# Nanobody substitutions against arabinose 5-phosphate isomerase

The target was arabinose 5-phosphate isomerase: MRVPGISDYKNRVIITGVGKNANIAAKASETFASLGIPSLYLNTGHYLHGDAGFIAPDDVLVHISRSGKTEEMLAVAKHLRQIRPNVKQILLHCNPELNSGIKFLFDYTFCTGLAKEIDEHNLAPTMSTTLLLALIDTFAINLSHERGFTPNDFLTFHPGGALGQQLRDAK

The starting nanobody, numbered sequentially rather than by an antibody scheme: QVQLQESGGGLVQAGGSLRLSCAASGNPAYLRGMGWYRQAPGKEREFVAAIKLGGTTYYADSVKGRFTISRDNAKNTVYLQMNSLKPEDTAVYYCASGGGVYWGQGTQVTVSS

Backbone model:
Amino acid sequence: MRVPGISDYKNRVIITGVGKNANIAAKASETFASLGIPSLYLNTGHYLHGDAGFIAPDDVLVHISRSGKTEEMLAVAKHLRQIRPNVKQILLHCNPELNSGIKFLFDYTFCTGLAKEIDEHNLAPTMSTTLLLALIDTFAINLSHERGFTPNDFLTFHPGGALGQQLRDAK
Amino acid sequence: QVQLQESGGGLVQAGGSLRLSCAASGNPAYLRGMGWYRQAPGKEREFVAAIKLGGTTYYADSVKGRFTISRDNAKNTVYLQMNSLKPEDTAVYYCASGGGVYWGQGTQVTVSS
């Protein structure tokens, strides 16, 4: 998964989502940071109530939404397009039937495929959140690789971790 | 700040063709993606087609195979070629930019049986 322009050093990756996808967004931002990619989680409701100024002109905003139609997400995407038209907006979703008009609002969209939830009634975010997490982790690894991130760089950002110790021992 | 001016609408018989044009000017940041929406009387405005600066196109299912969107980047102009027109294509057609953030004033397309 490759997105032109995102590998630029100065592009922070801001990640947002609603409900359980907010938890996925928060975890993903920490994964990006651990791989040397400046990244933060942005609460969708906080954007709509005053935090729009958090987004800088060189940021990339990643939206996580199972349906691709979450009202709050669409409100954020439309507003950001008005105030920061050059910020790249990416949608990660699980809806193969997503309307082309919605896709047009985003610079890029990526679909996991249909994510039927594990529960009997297809209601509890289980499969969808797992697939979206796998997708965004893949994006993080690919972007980190494109920026030339190395095991020694990992040591720099993980001084206390077991992997960081292993890398120091191997030098 | 974007200005969008549609042209090319009119009355046409079912099965006929029309070509819509949208001339755009203003801040290029808002013109990377351009497209067409339409609104029939008593209905919500709906997506028809869009094209990005790099040439990627998007179509509503109801128009795939009949409508073709294209753009002339030198003139900042987007075209909608509408073939095999049906009475249900009757609507005001709006040029849009920025994923639907900016709109033109619209041009009427009427398809008679």
């Amino acid at each position: 998964m490759r997105v032109p322009g995102i590998s630029d050093y100065k592009n922070r990756v801001i990640i947002t989502g609603v409900g359980k996808n907010a938890n996925i967004a928060a975890k993903a931002s920490e994964t990006f940071a651990s791989l040397g990619i400046p990244s933060l989680y942005l609460n969708t409701g906080h954007y709509l109530h005053g935090d729009a100024g958090f987004i800088a002109p060189d940021d990339v905003l990643v939206h996580i939404s199972r349906s691709g139609k979450t009202e709050e997400m669409l409100a954020v995407a439309k507003h950001l397009r008005q105030i920061r038209p050059n910020v790249k907006q990416i949608l990660l979703h699980c809806n193969p039937e997503l309307n082309s008009g919605i896709k047009f609002l985003f610079d890029y969209t990526f679909c996991t495929g249909l994510a039927k939830e594990i529960d009997e009634h297809n209601l509890a975010p289980t499969m969808s959140t797992t697939l979206l997490l796998a997708l965004i982790d893949t994006f993080a690894i690919n972007l980190s690789h494109e920026r030339g991130f190395t095991p020694n760089d990992f040591l720099t950002f993980h001084p206390g971790g077991a992997l960081g110790q292993q890398l120091r021992d191997a030098k | 700040q974007v200005q969008l001016q549609e042209s090319g609408g009119g009355l046409v018989q079912a099965g006929g063709s029309l070509r819509l044009s949208c001339a755009a000017s203003g801040n290029p940041a808002y013109l990377r993606g351009m497209g067409w929406y339409r609104q029939a009387p008593g209905k919500e405005r709906e997506f028809v087609a869009a094209i990005k600066l790099g040439g990627t196109t998007y179509y509503a299912d109801s128009v795939k195979g009949r409508f073709t969107i294209s753009r002339d980047n030198a003139k900042n102009t987007v075209y909608l070629q509408m073939n095999s027109l049906k009475p249900e294509d009757t609507a005001v057609y709006y040029c849009a930019s920025g994923g639907g953030v900016y709109w033109g004033q619209g041009t009427q397309v009427t398809v008679s049986s």

All structures and effects on binding were computed predictions, not measurements.

## Round 1: R32Y/A50Q

R32Y/A50Q sharply reduced predicted binding, leaving no reliably modelled complex. In the parent sequence, Arg32 in CDR1 formed a salt bridge with target Asp107, and Ala50 in CDR2 lay against target Phe104. Losing the charge pair or crowding that ring could have been responsible.

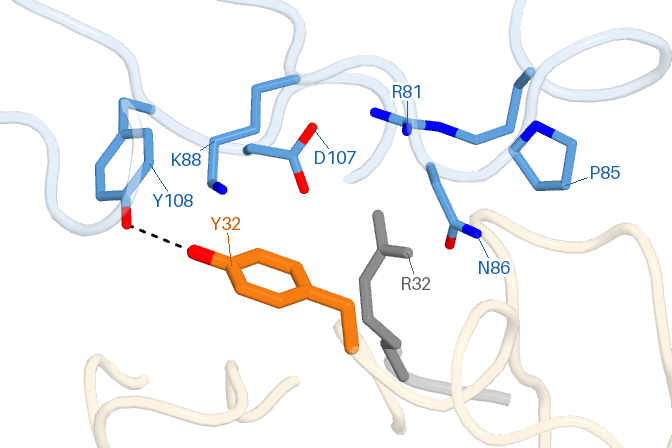
R32Y, with the old side chain gray, the new one orange, and target residues including Arg81, Pro85 and Asp107 blue. The close-ups each come from a single predicted structure, whose polar contacts are dashed; some don't hold up in repeat predictions, and the text doesn't count them.

## Round 2: Y58W

Y58W left predicted binding essentially unchanged and was not kept. Tyrosine and tryptophan at this CDR2 position both rested against target Lys103, so the larger ring apparently added little.

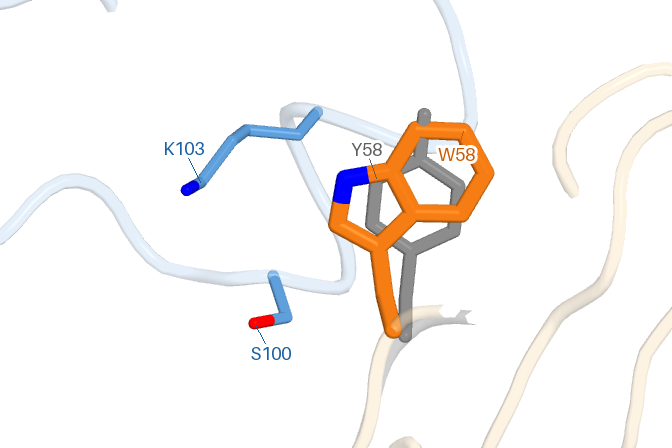
Y58W beside target Ser100 and Lys103.

## Round 3: Y30H

Y30H was predicted to be tolerated, without enough benefit to be adopted. Histidine preserved this CDR1 position's contacts with target Gln82 and Pro85 but lost the hydrogen bond to the Gln82 backbone. Binder Val101 meanwhile reached target Lys78, perhaps compensating.

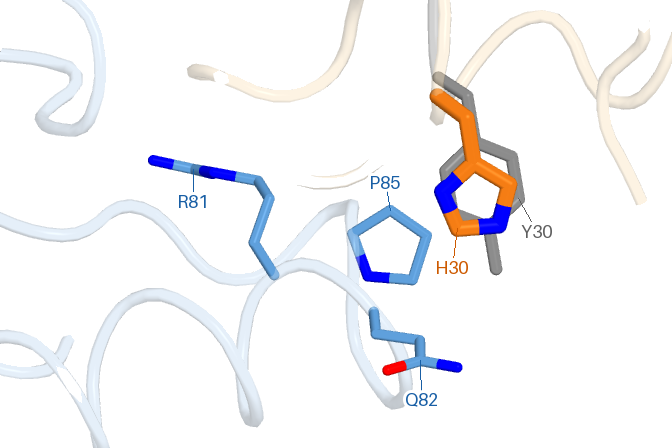
Y30H with target Arg81, Gln82 and Pro85.

## Round 4: G33T/G99A/G100Y

Predicted affinity was much lower with G33T/G99A/G100Y, and the nanobody could not be placed with confidence. Its Gly33 in CDR1 and Gly99 and Gly100 in CDR3 had all grazed target Phe104. Added side chains may have crowded that ring or reshaped the loops.

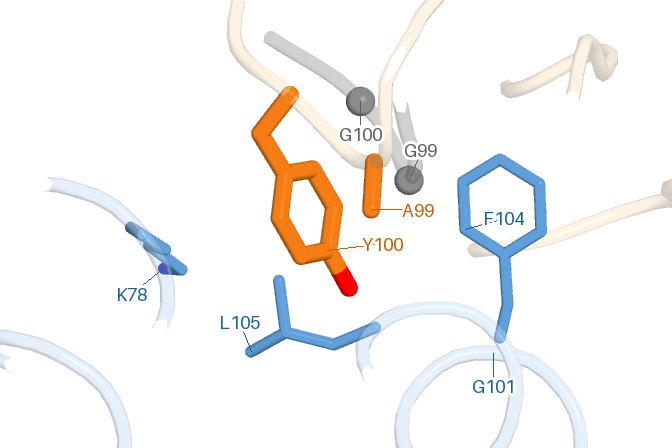
G100Y and G99A near target Lys78, Phe104 and Leu105.

## Round 5: G33Y/K52E/G99S

G33Y/K52E/G99S was predicted to be severely damaging and gave no dependable structure. Binder Lys52 had hydrogen-bonded to the backbone of target Phe106 and Asp107. Glutamate might have been repelled by that aspartate, although replacing the two glycines beside target Phe104 was another possible cause.

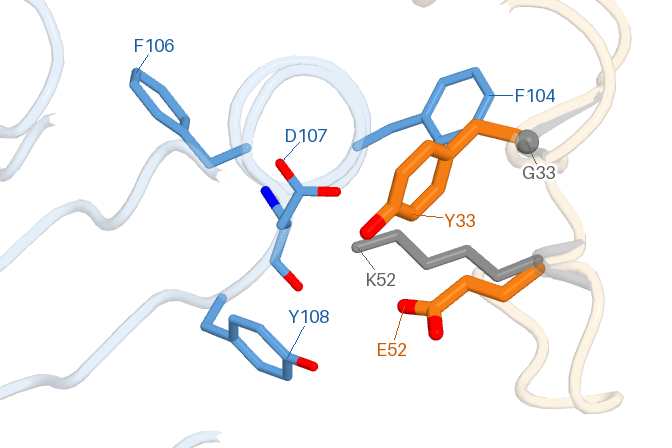
K52E and G33Y, laid onto the earlier design's pose, near target Phe104, Phe106 and Asp107.

## Round 6: G33T/A50N/Y59R

G33T/A50N/Y59R was far inferior by the score, and its binding geometry was unresolved. Binder Tyr59 had bonded to target Ser100 through its backbone, which arginine could in principle also do. That cast more suspicion on the larger, polar replacements for Gly33 and Ala50 beside target Phe104.

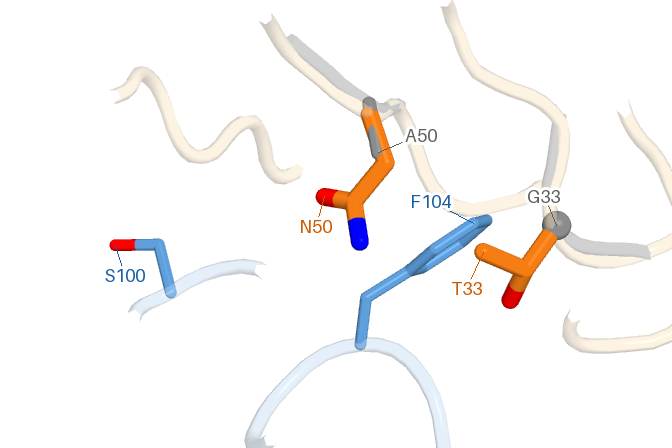
A50N and G33T, superimposed on the earlier design's pose, with target Ser100 and Phe104.

## Round 7: G33F/Y58S/V101Y

Predicted binding fell steeply with G33F/Y58S/V101Y, and no trustworthy complex emerged. The substitutions added bulk near target Phe104, removed the ring that met target Lys103, and enlarged a valine touching target Arg81 and Gln82. Any could have hurt. The starting design remained the parent sequence.

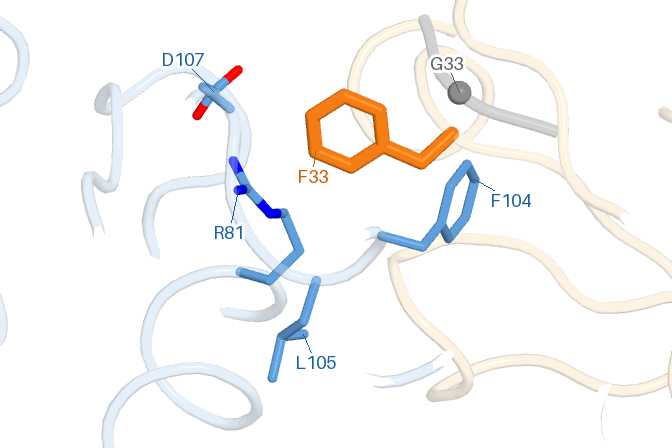
G33F among target Arg81, Phe104, Leu105 and Asp107.

## Round 8: K52Y

K52Y greatly improved predicted binding and entered the parent sequence. Lysine had bonded to the backbone of target Phe106 and Asp107. Tyrosine hydrogen-bonded to target Arg81 and the backbone of Phe104 and Phe106, while lying against Phe104 and Asp107. Binder Val101 also gained contact with target Lys78.

A ring with a polar tip probably suited this site because it could cover nonpolar surface while satisfying exposed backbone groups.

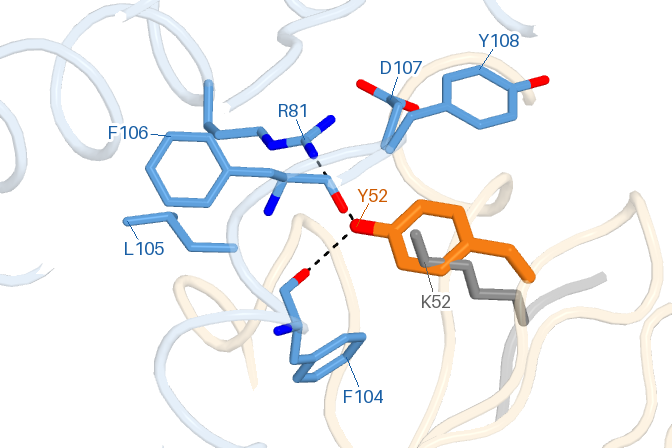
K52Y with target Arg81, Phe104, Phe106 and Asp107.

## Round 9: V101I

With V101I, predicted affinity stayed about the same, so valine was retained. Isoleucine kept the contacts with target Lys78 and Gln82 but not Arg81, and its extra carbon brought no evident benefit.

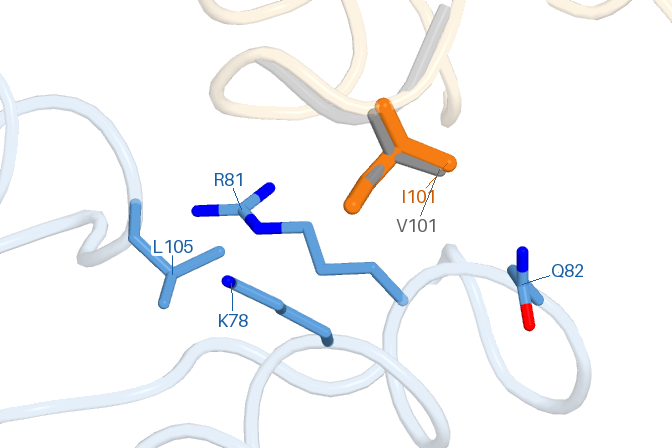
V101I beside target Lys78, Arg81 and Gln82.

## Round 10: Y58Q

Y58Q was predicted to destabilize the complex considerably. In the parent sequence, Tyr58 now spanned target Ser100, Lys103 and Phe104, whereas glutamine reached only Lys103. Binder Tyr52 also lost its bond to target Arg81 and its contact with Asp107, and binder Val101 left target Lys78. The ring at 58 may therefore have helped seat the wider interface.

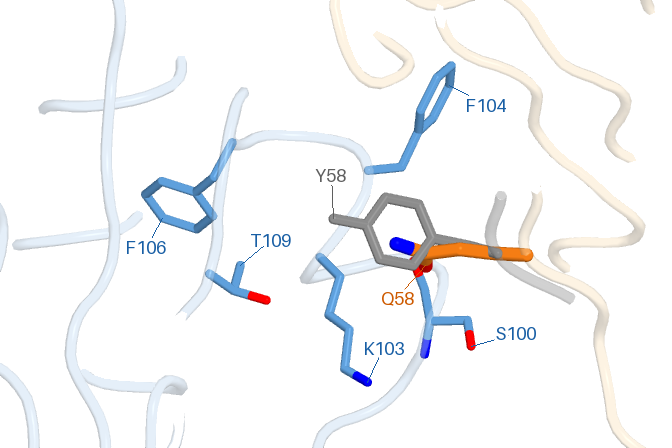
Y58Q with target Ser100, Lys103 and Phe104.

## Round 11: R32E/Y52W/G98E

R32E/Y52W/G98E gave much lower predicted affinity and no credible placement. Reversing the charge of binder Arg32 presumably turned its attraction to target Asp107 into repulsion. Tryptophan may also have fitted poorly into the hydrogen bonds of binder Tyr52, while Glu98 added bulk where glycine had skimmed target Arg81 and Leu105.

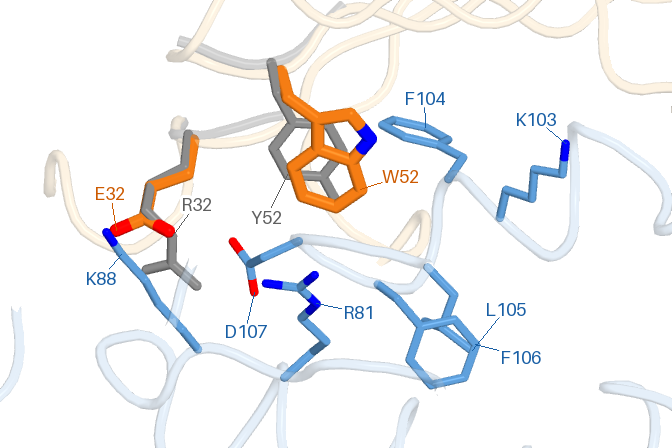
Y52W and R32E, overlaid on the earlier design's pose, near target Arg81, Phe104 and Asp107.

## Round 12: Y58F

Y58F reduced predicted binding, though less than Y58Q had. Phenylalanine touched target Lys103 but not Ser100 or Phe104, and binder Tyr52 again lost its bond to target Arg81. The hydroxyl of Tyr58 seemed to matter, although no hydrogen bond of its own explained why.

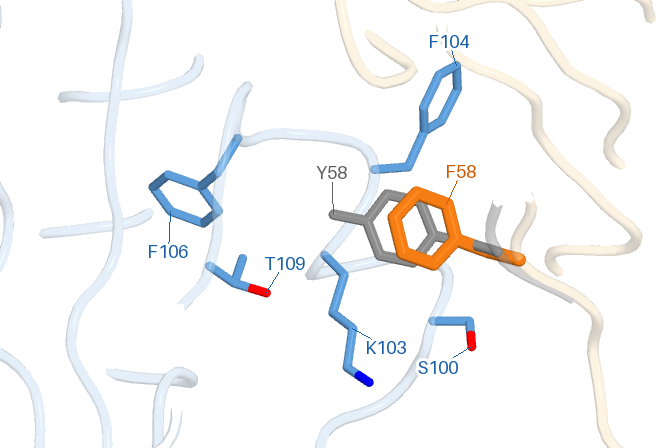
Y58F near target Ser100, Lys103 and Phe104.

## Round 13: Y52H/G99Y/V101I

Y52H/G99Y/V101I was predicted to be advantageous, and the variant became the parent sequence. Where Gly99 had only brushed the target, Tyr99 lay against target Arg81, Phe104 and Leu105 and hydrogen-bonded to Asp107. Binder His52 kept the bonds to the target backbone but not the one to Arg81. Binder Ile101 touched only target Gln82, and framework residues Tyr37 and Phe47 lost contact with target Phe104.

The new tyrosine plausibly outweighed these losses, but it was never tested alone.

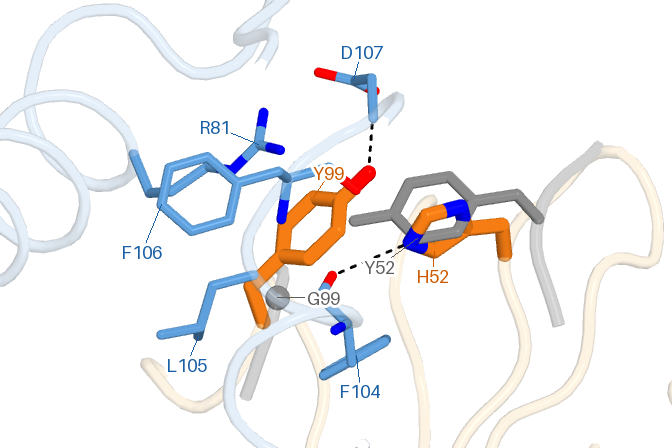
Y52H and G99Y with target Arg81, Phe104, Leu105 and Asp107.

## Round 14: G33Y

G33Y was predicted to be highly damaging, and the complex could no longer be modelled reliably. Binder Gly33 had made only glancing contact with target Phe104, so its value probably lay in leaving room or permitting a particular backbone shape. This single change suggested that losing Gly33 had also hurt the earlier combinations.

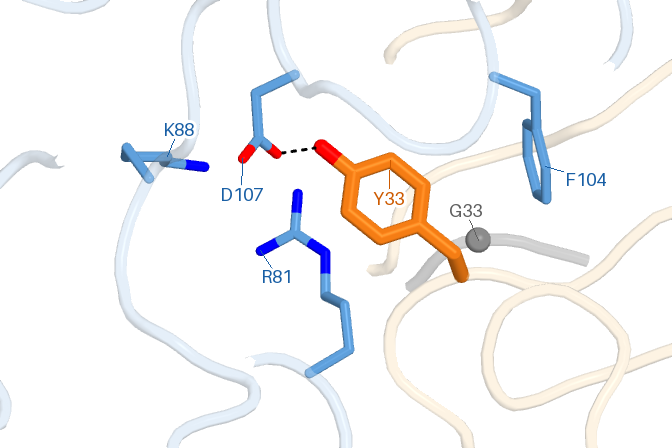
G33Y near target Arg81, Phe104 and Asp107.

## Round 15: G33N/Y58H/I101E

Predicted binding was greatly reduced by G33N/Y58H/I101E, with no convincing arrangement of the two proteins. Besides replacing binder Gly33, this variant altered the tyrosine spanning target Ser100, Lys103 and Phe104, and put a charge where isoleucine had met target Gln82. The effects could not be separated.

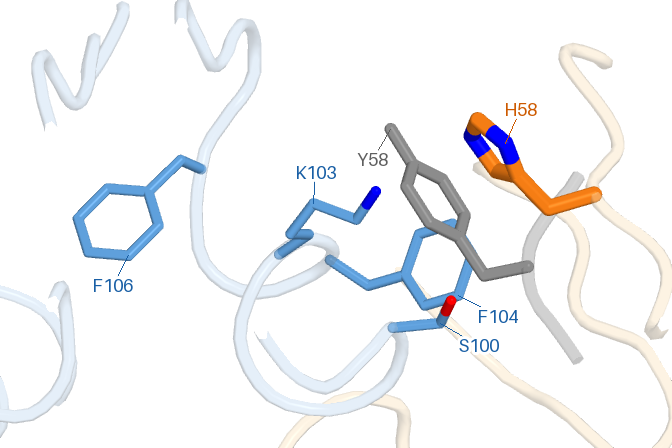
Y58H beside target Ser100, Lys103 and Phe104.

## Round 16: G54D/G100A

Predicted affinity was higher with G54D/G100A, and both substitutions joined the parent sequence. Neither glycine had touched the target consistently, nor did Asp54, while Ala100 lightly met target Phe104 and Leu105. Binder Phe47 regained target Phe104, and binder Arg32 no longer sat close to the similarly charged target Arg81. Replacing flexible glycines may have steadied the loops, but the direct contacts explained little.

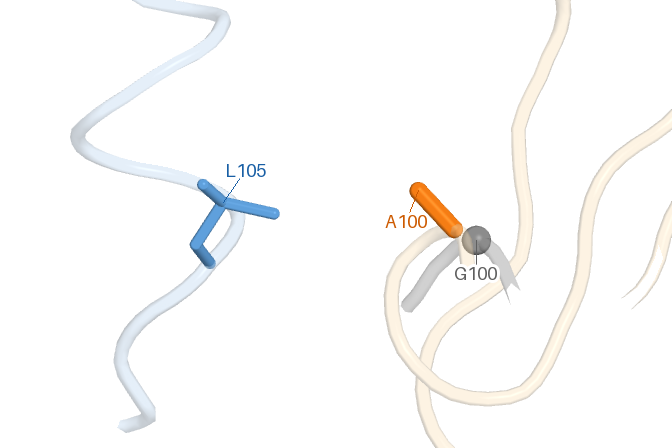
G100A beside target Leu105.

## Round 17: M34V/G98W

M34V/G98W was predicted to destabilize the complex markedly. Binder position 34 stayed in marginal contact with target Phe104. Unlike glycine, which had just reached target Arg81, Trp98 pressed against Arg81, Phe104 and Asp107 and bonded to the Phe104 backbone.

However, binder Phe47 and Tyr99 lost target Phe104, and binder His52 lost its bond to target Phe106. Tryptophan may have made its contacts by displacing more useful ones.

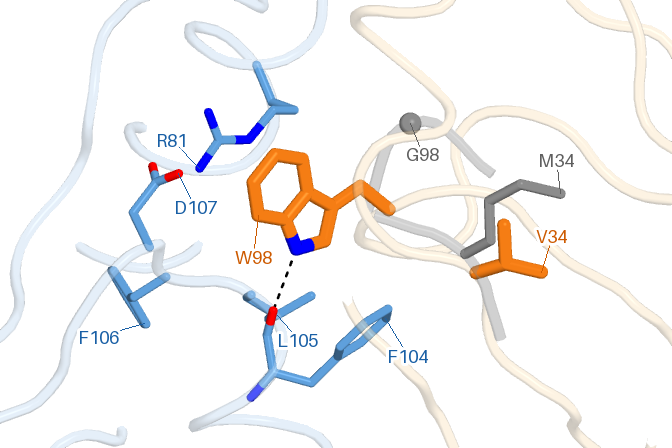
G98W and M34V with target Arg81, Phe104, Phe106 and Asp107.

## What this target wants

The best design came from round 16, carried K52H/G54D/G99Y/G100A/V101I, and had a confidently modelled interface with much higher predicted affinity than the start: QVQLQESGGGLVQAGGSLRLSCAASGNPAYLRGMGWYRQAPGKEREFVAAIHLDGTTYYADSVKGRFTISRDNAKNTVYLQMNSLKPEDTAVYYCASGYAIYWGQGTQVTVSS

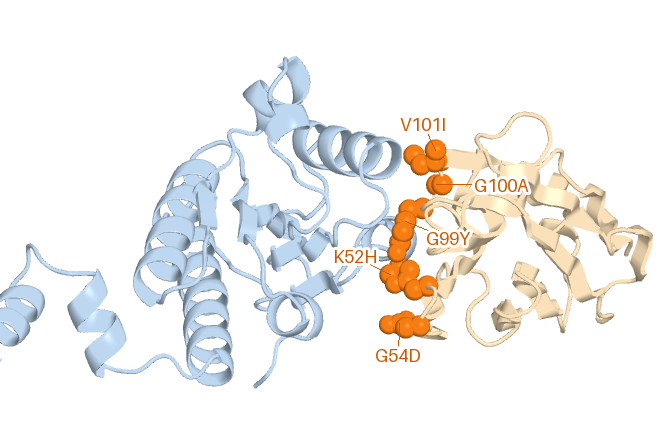
The whole final complex, with the target pale blue, the binder pale orange, and side chains that differ from the start as orange spheres.

The predictions favored surrounding target Phe104, a helix residue, with binder Phe47, a small Ala50, and rings bearing polar groups at 52, 58 and 99. Tyrosine or histidine at 52 bonded to the target backbone, and Tyr99 reached target Asp107. At 58, tyrosine was preferred to phenylalanine or glutamine, while tryptophan was tolerated in the starting design.

Around this core, binder Arg32 supplied a positive charge for target Asp107, Ala29 and Tyr30 covered target Pro85, and the Tyr59 backbone bonded to target Ser100. Histidine was acceptable at 30, and either valine or isoleucine served at 101, beside target Gln82.

The predictions argued for keeping binder Gly33, since every variant replacing it fared far worse. Changes to Arg32, Ala50 and Gly98 were also disfavored, though only tested in combinations. Added bulk near target Phe104 was best judged by the contacts it cost as well as those it made.